# A minibinder for SsrA-binding protein, substitution by substitution

The starting design is a helical minibinder of 86 residues that lays its fourth and fifth helices against SsrA-binding protein from Methylobacterium nodulans. All structures and binding outcomes described here are computed, and none has been tested by experiment.

Target sequence: MARKPDPGRRIVADNRKARFNYEITDTVEAGIALTGTEVKSLRGGKATIGEAYAGPSGDEFFLFNAYIPEYLEANRFNHETKRPRRLLLHRRQINKFLGATQREGYTVIPLKIYFNERGRAKVELGLGRGKKLHDKRETAKERDWQRDRARLLRDKG

Starting design: DAEKELIEAQREFKKLLKKDPKLRKEFDKVLKKQGIDPDYLKKEDNGGTVAQAALVLFALMGNLSPEIRQTLHEFVSAYLKYLNSQ

Predicted starting complex, target first:
């Protein structure tokens, strides 16, 4: 099923493997605090978020391990490419995520970073439950083989 | 390669758990809520079960000491890197 496009968004990072690696059950939009050089970098380029995750640090919620390339036209000052970045969420949403994490073993994974219609940077966060890497690969291979074999035997009839 | 990095980071995380009984207790709570036997830590596991639980621990604990946070961060980062290399 194709995802609906959002014509007012400019997507600058897309975690394409997220739904392969995680069962995503819920999403929320958060703001993200960027420096000036990070905003300029993303206006002309892309971020990498495949290794990123979100969680609390102190009383705040942060996006960790997201890569935003240096803005090469900056004179002397640039951002650290993988610095932790503060996420802007309502306290109620943070508490909902932490409750789901504790009860169900979910984690918070970034799905997309984009600029909205007003030019503000946003992050789509997903509640995801990770799949066992070994079990996922073995189970997928077994199901595909069994499905293909049954289909071939029936069609050749 | 990414699998070797993951295995090494997992070993460092397990060493940390052996040295810190309070952290181990919190991690055991995470494992139990996910239906994972705490004795699972005695097995070699590059399939990601321990790493997924460590992601949950990271998401629940906002007041980790810098040393614990760095070790957990390195483990989680290695896991996500490995997942993306598949």

The binder's Leu55, Phe58, Val76 and Leu80 gather around Tyr53, on a strand of the target, and its His73 hydrogen-bonds to the same tyrosine. From helix 4, Leu60 rests on a target helix at Thr101 and Gln102. At the end of helix 5, Leu83 meets target Asn21, while Asn84 hydrogen-bonds to target Lys17 and Gly50.

Each candidate is made from, and compared with, the best design so far, called the parent sequence.

## 1. L80M

The binder is altered by L80M, and its predicted grip on the target tightens. Leucine on helix 5 touches target Glu51 and Tyr53, whereas methionine keeps only Glu51. The binder shifts, bringing its Arg69 to target Pro56 and Ser57 and its Leu83 to target Tyr22, although its Asn84 loses the bond to target Gly50. The flexible, unbranched methionine may allow a better overall seating. L80M is carried forward.

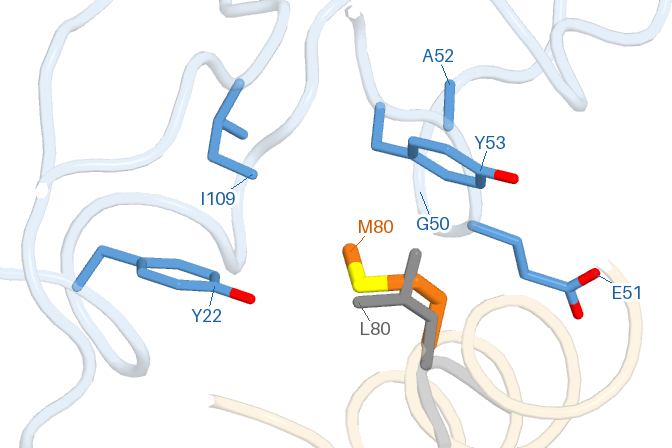
L80M, with the old side chain in gray, the new one in orange, and target residues including Glu51 and Tyr53 in blue. Only one of the repeated predictions is pictured each time, with dashes for its possible hydrogen bonds; some don't hold up in repeat predictions, and the text doesn't count them.

## 2. Q34Y

The Q34Y variant's engagement with the target is predicted to fade. Glutamine on helix 2 only grazes target Gly105, while tyrosine lies against Glu104 and Gly105 and hydrogen-bonds to the backbone of Thr101 and Gly105. Elsewhere, the backbone bond between binder Gly62 and target Gly58 disappears, as does the packing of binder Arg69 on target Ser57. These losses may outweigh the local gain, and Gln34 stays.

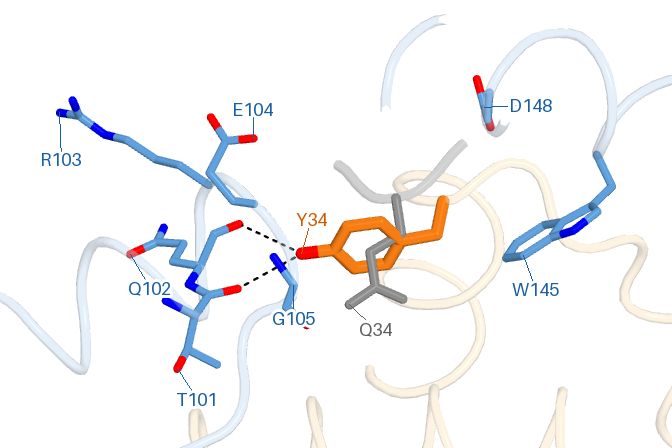
Q34Y beside the target stretch from Thr101 to Gly105.

## 3. L83K

L83K makes the binder a worse partner for the target in the model. Leucine, near the end of helix 5, covers target Asn21 and Tyr22; lysine retains only Asn21, and the pose moves. A charged side chain is probably a poorer match for the aromatic ring. The parent sequence keeps Leu83.

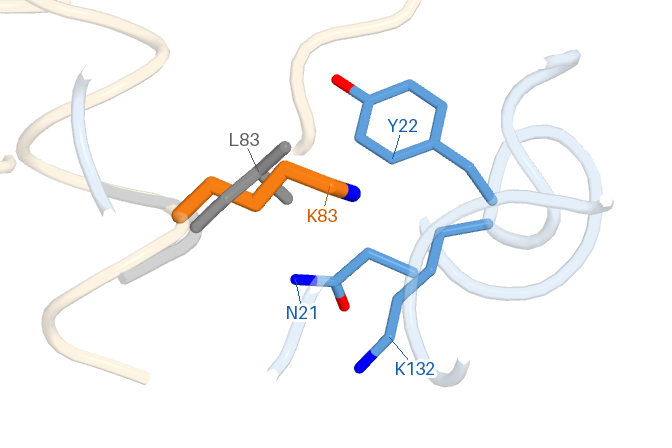
L83K with target Asn21, Tyr22 and Lys132.

## 4. N84R

Where N84R is made, predicted affinity falls sharply. Asparagine fits against target Gly50 and Glu51, with its backbone bonded to target Lys17. The arginine variant cannot be placed reliably on the target, so its contacts are unknown. A long cationic side chain may simply not fit this site, and Asn84 is retained.

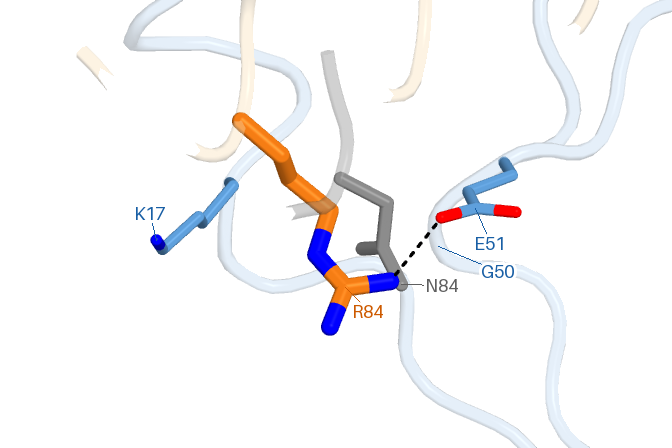
The site of N84R, with target Lys17, Gly50 and Glu51.

## 5. F58L

With F58L, modelled binding weakens. The phenylalanine on helix 4 spans target Tyr53 and Phe64, but leucine reaches only Tyr53. As the binder shifts, its His73 gains target Asn65, while its Gly62 and Arg69 release the target segment from Pro56 to Gly58. The ring appears to be needed to bridge the aromatic pair, and Phe58 stays.

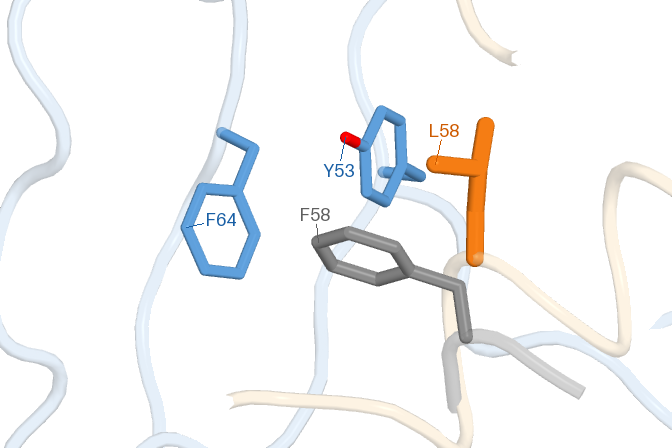
F58L with target Tyr53 and Phe64.

## 6. G47Q and M80I

The binder is altered by G47Q and M80I together, and its computed grip loosens. Loop position 47 makes only glancing contact in either form. Isoleucine at 80 adds target Tyr53 to Glu51, but binder Arg69 lets go of target Pro56 and Ser57. New hydrogen bonds to target Asp135 come with a close approach of like charges, binder Lys43 and target Arg137. The effects of the substitutions cannot be separated, and neither is kept.

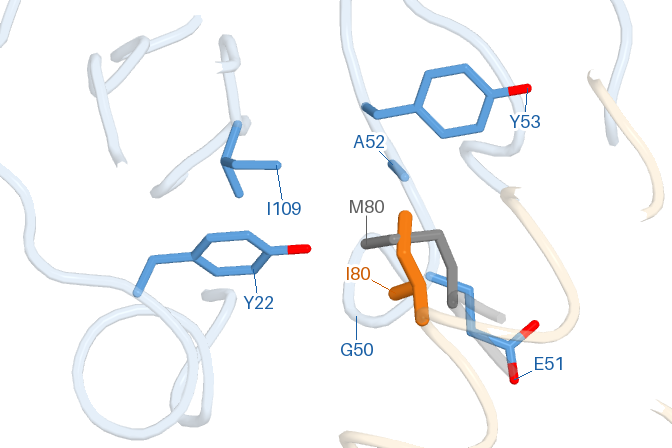
M80I with target Tyr22, Glu51 and Tyr53.

## 7. A59Q

The A59Q variant's engagement is expected to intensify. Alanine on helix 4 scarcely reaches the target. Glutamine extends to target Thr107 and Val108 and hydrogen-bonds to the backbone of Ala54 and Val108. The pose adjusts, and binder Gln52 gains bonds to target Tyr22 and Thr107. An amide can both donate and accept hydrogen bonds, which plausibly suits the available backbone groups of these strands. A59Q joins L80M in the parent sequence.

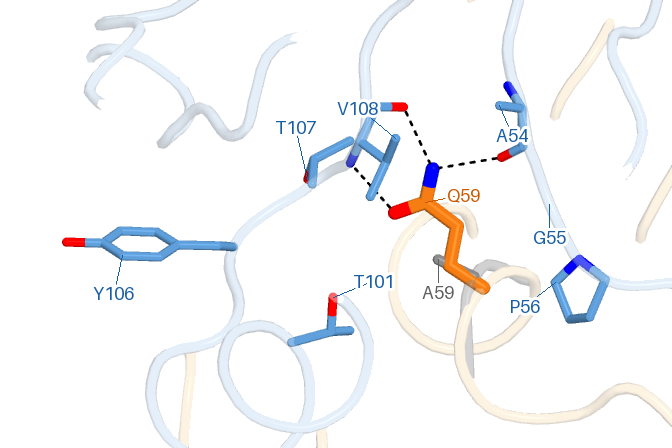
A59Q among target Ala54, Thr107 and Val108.

## 8. Q34N and V76I

Together, Q34N and V76I make little difference to predicted binding. Asparagine at 34, like glutamine, only brushes the target, and isoleucine at 76 sits on target Tyr53 as valine does. Binder Thr49 gains contact with target Leu133, while binder Ser77 loses a hydrogen bond to Tyr53. The pair is not adopted.

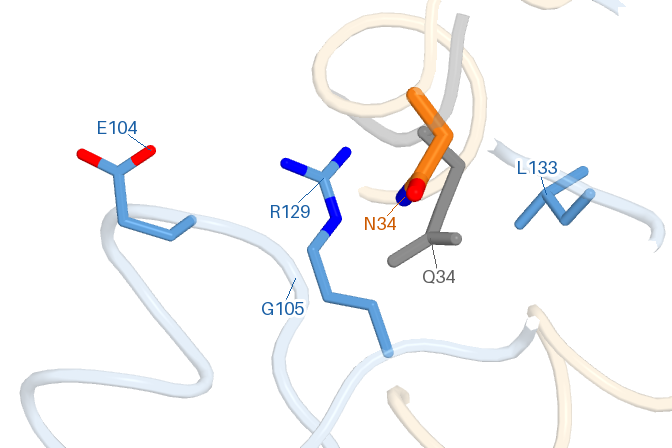
Q34N with target Glu104, Gly105 and Leu133.

## 9. N84D

Where N84D is made, computed affinity is preserved. Aspartate has nearly the shape of asparagine and keeps its contacts with target Lys17, Gly50 and Glu51. Its charge lies close to that of Glu51, and binder Ser77 loses its bond to target Tyr53, with no evident net cost. Set beside N84R, this suggests that size matters more than charge here. Asn84 remains.

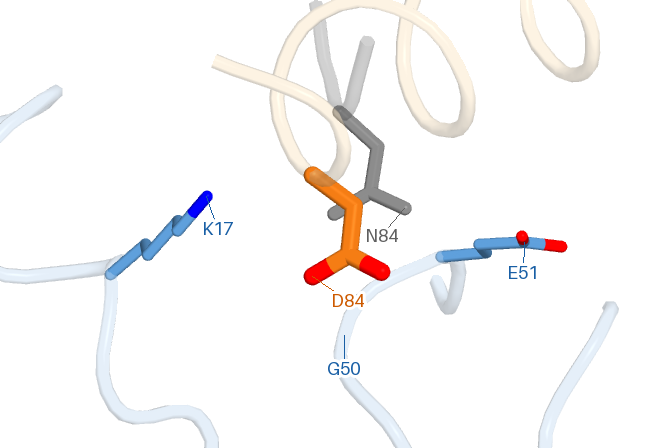
N84D with target Lys17, Gly50 and Glu51.

## 10. K81S

With K81S, predicted binding holds steady. Lysine on helix 5 lies against target Glu51, and serine hydrogen-bonds to it instead. One interaction seems to compensate for the other, so a positive charge appears dispensable. The parent sequence keeps Lys81.

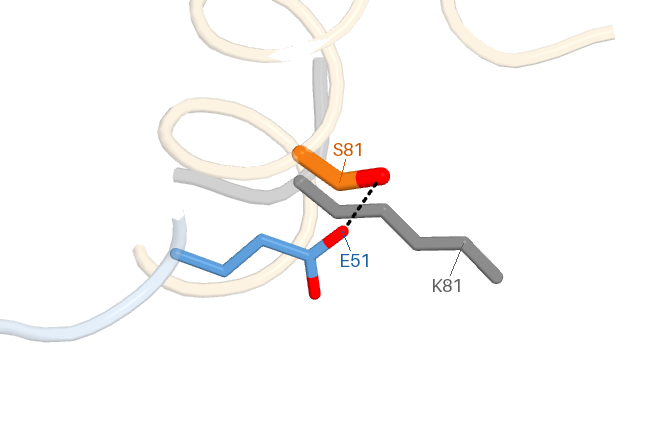
K81S beside target Glu51.

## 11. L60H

The substitution L60H loosens the binder's modelled grip. Leucine covers target Thr101 and Gln102, but histidine touches only Gln102. Binder Gln52 also loses its packing on target Tyr22 and its bond to Thr107, and binder Ser77 loses its bond to target Tyr53. The rigid ring may sit poorly on this target helix, and it is not kept.

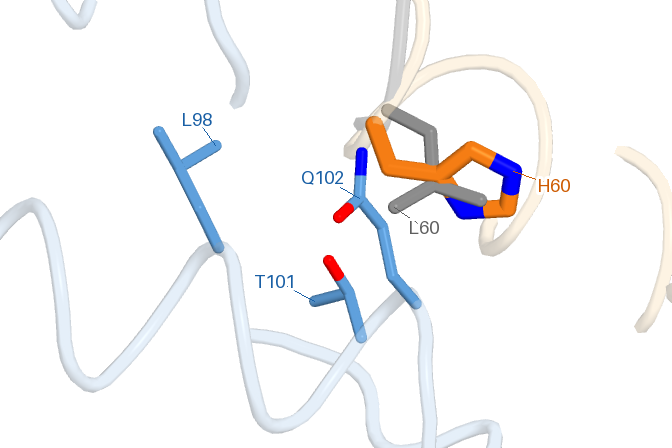
L60H with target Leu98, Thr101 and Gln102.

## 12. L60N

The L60N variant's engagement is predicted to remain steady. Asparagine maintains contact with both target Thr101 and Gln102 and adds a hydrogen bond to Thr101. This polar patch apparently does not require a hydrophobic partner. With no clear gain, Leu60 stays.

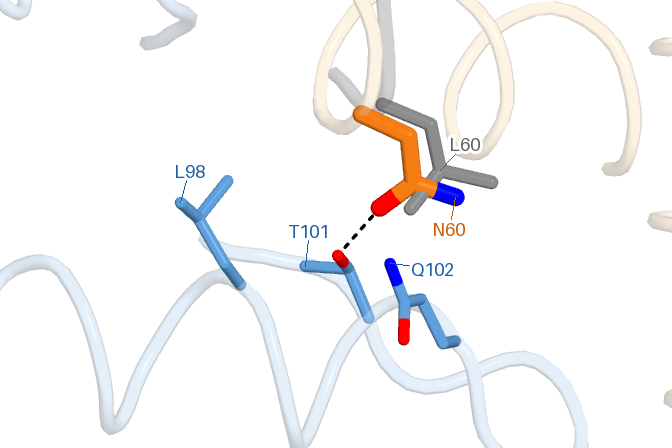
L60N with target Leu98, Thr101 and Gln102.

## 13. N46L and V56I

N46L and V56I together make the binder hold the target less well in the model. Loop residue 46 goes from no stable contact to a faint one with target Arg137, and isoleucine at 56 meets target Gly105 as valine does. Binder Gln52, a helical turn from position 56, loses its hold on target Tyr22 and Thr107. That loss may explain the result, but it cannot be assigned to either substitution. Both are dropped.

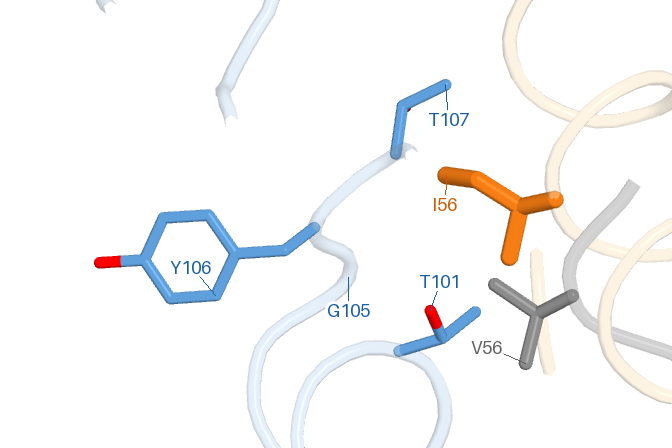
V56I with target Thr101, Gly105 and Thr107.

## 14. V76I

Where V76I is made alone, predicted affinity climbs. Both side chains rest on target Tyr53, and binder Ser77 loses its bond to that residue, so the contacts do not explain the gain. Isoleucine's extra carbon may cover the ring more fully. Candidate 8 has the same parent sequence, which suggests that Q34N cancels the benefit there. V76I is carried forward.

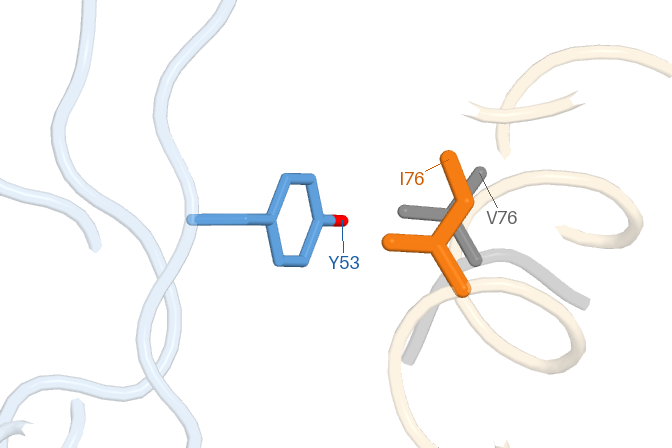
V76I beside target Tyr53.

## 15. L60Q

With L60Q, computed binding is essentially unchanged. Glutamine stays against target Gln102 and replaces leucine's packing on Thr101 with a hydrogen bond to its backbone. Across the variants at binder position 60, keeping some hold on target Thr101 seems to be what counts. Leu60 is retained.

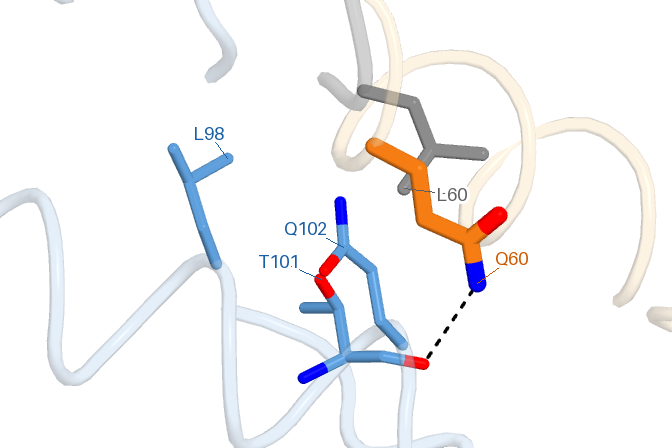
L60Q with target Leu98, Thr101 and Gln102.

## 16. L83V

The binder is altered by L83V, and its predicted grip slackens. Leucine presses on target Asn21, whereas the shorter valine only skims it. Binder Gln52 again parts from target Tyr22 and Thr107. Taken with L83K, this implies that position 83 needs reach as well as nonpolar character, and Leu83 stays.

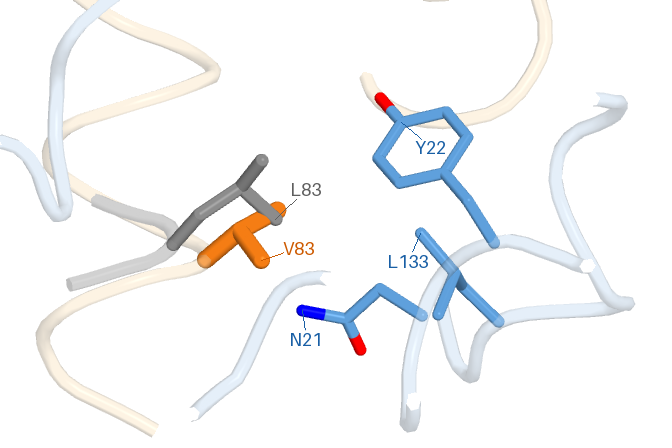
L83V with target Asn21, Tyr22 and Leu133.

## 17. F58M

The F58M variant's engagement is expected to fade severely. In this parent sequence, phenylalanine contacts target Tyr53, Gly55 and Phe64; methionine keeps only Tyr53. The pose moves, separating binder Gln52 from target Tyr22 and costing binder Gln59 its packing on target Val108. As with F58L, hydrophobicity alone seems unable to replace a broad, flat ring. Phe58 is kept.

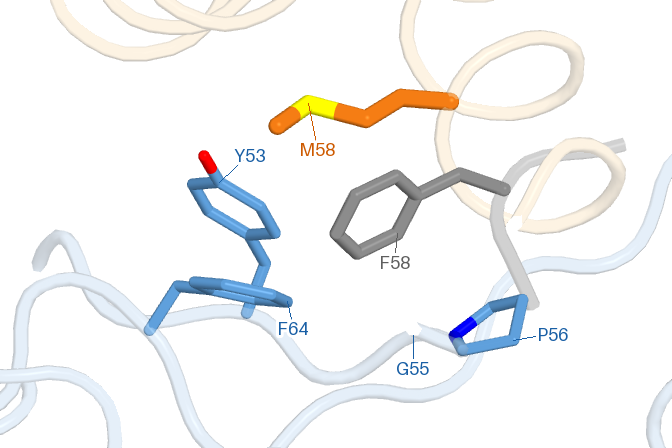
F58M with target Tyr53, Gly55 and Phe64.

## 18. K33L and S77P

K33L and S77P together make the binder a better predicted partner for the target. On helix 2, lysine's hydrogen bond to the backbone of target Gln102 gives way to leucine packing against Gln102 and Arg103. On helix 5, serine's bond to target Asn65 gives way to proline lying against Tyr53 and Asn65.

The binder resettles, and its Met80 gives up a contact with target Tyr53 present in the parent sequence. Its Asn84 trades packing on target Gly50 and Glu51 for packing on Lys17 and hydrogen bonds to Asn21 and the Gly50 backbone. Proline can bend a helix and may reposition this end, but neither substitution is tested alone. Both are carried forward.

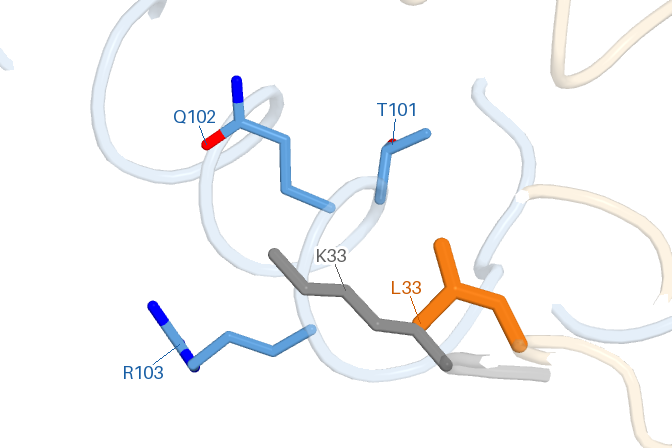
K33L with target Thr101, Gln102 and Arg103.

## The resulting design

Candidate 18 is the best of the series. It carries K33L, A59Q, V76I, S77P and L80M, has a confidently modelled interface, and is predicted to bind far better than the starting design.

Final sequence: DAEKELIEAQREFKKLLKKDPKLRKEFDKVLKLQGIDPDYLKKEDNGGTVAQAALVLFQLMGNLSPEIRQTLHEFIPAYMKYLNSQ

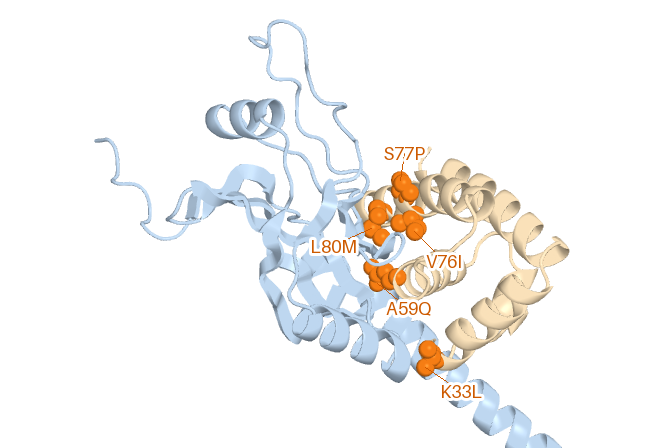
The final complex, with the target in pale blue, the binder in pale orange, and side chains that differ from the start as orange spheres.

## What this target wants from a binder

The predictions favor a nonpolar cluster around target Tyr53, flanked by hydrogen bonds. On binder helix 4, they favor an aromatic ring at 58 to span target Tyr53 and Phe64, and glutamine at 59 to reach the target's strand backbone. On helix 5, they favor isoleucine at 76, flexible methionine at 80, leucine at 83 and a compact asparagine or aspartate at 84. Leu33 and Pro77 in the binder are supported only as a pair. Position 60 accepts leucine, asparagine or glutamine, and position 81 accepts lysine or serine.

The models argue most strongly against methionine at binder position 58 and arginine at 84, and also against leucine at 58, histidine at 60, lysine or valine at 83, and tyrosine at 34. Poorer candidates often disturb the hydrogen bonds of binder Gln52 or Gly62, so a new local contact should be weighed against what it costs across the rest of the interface.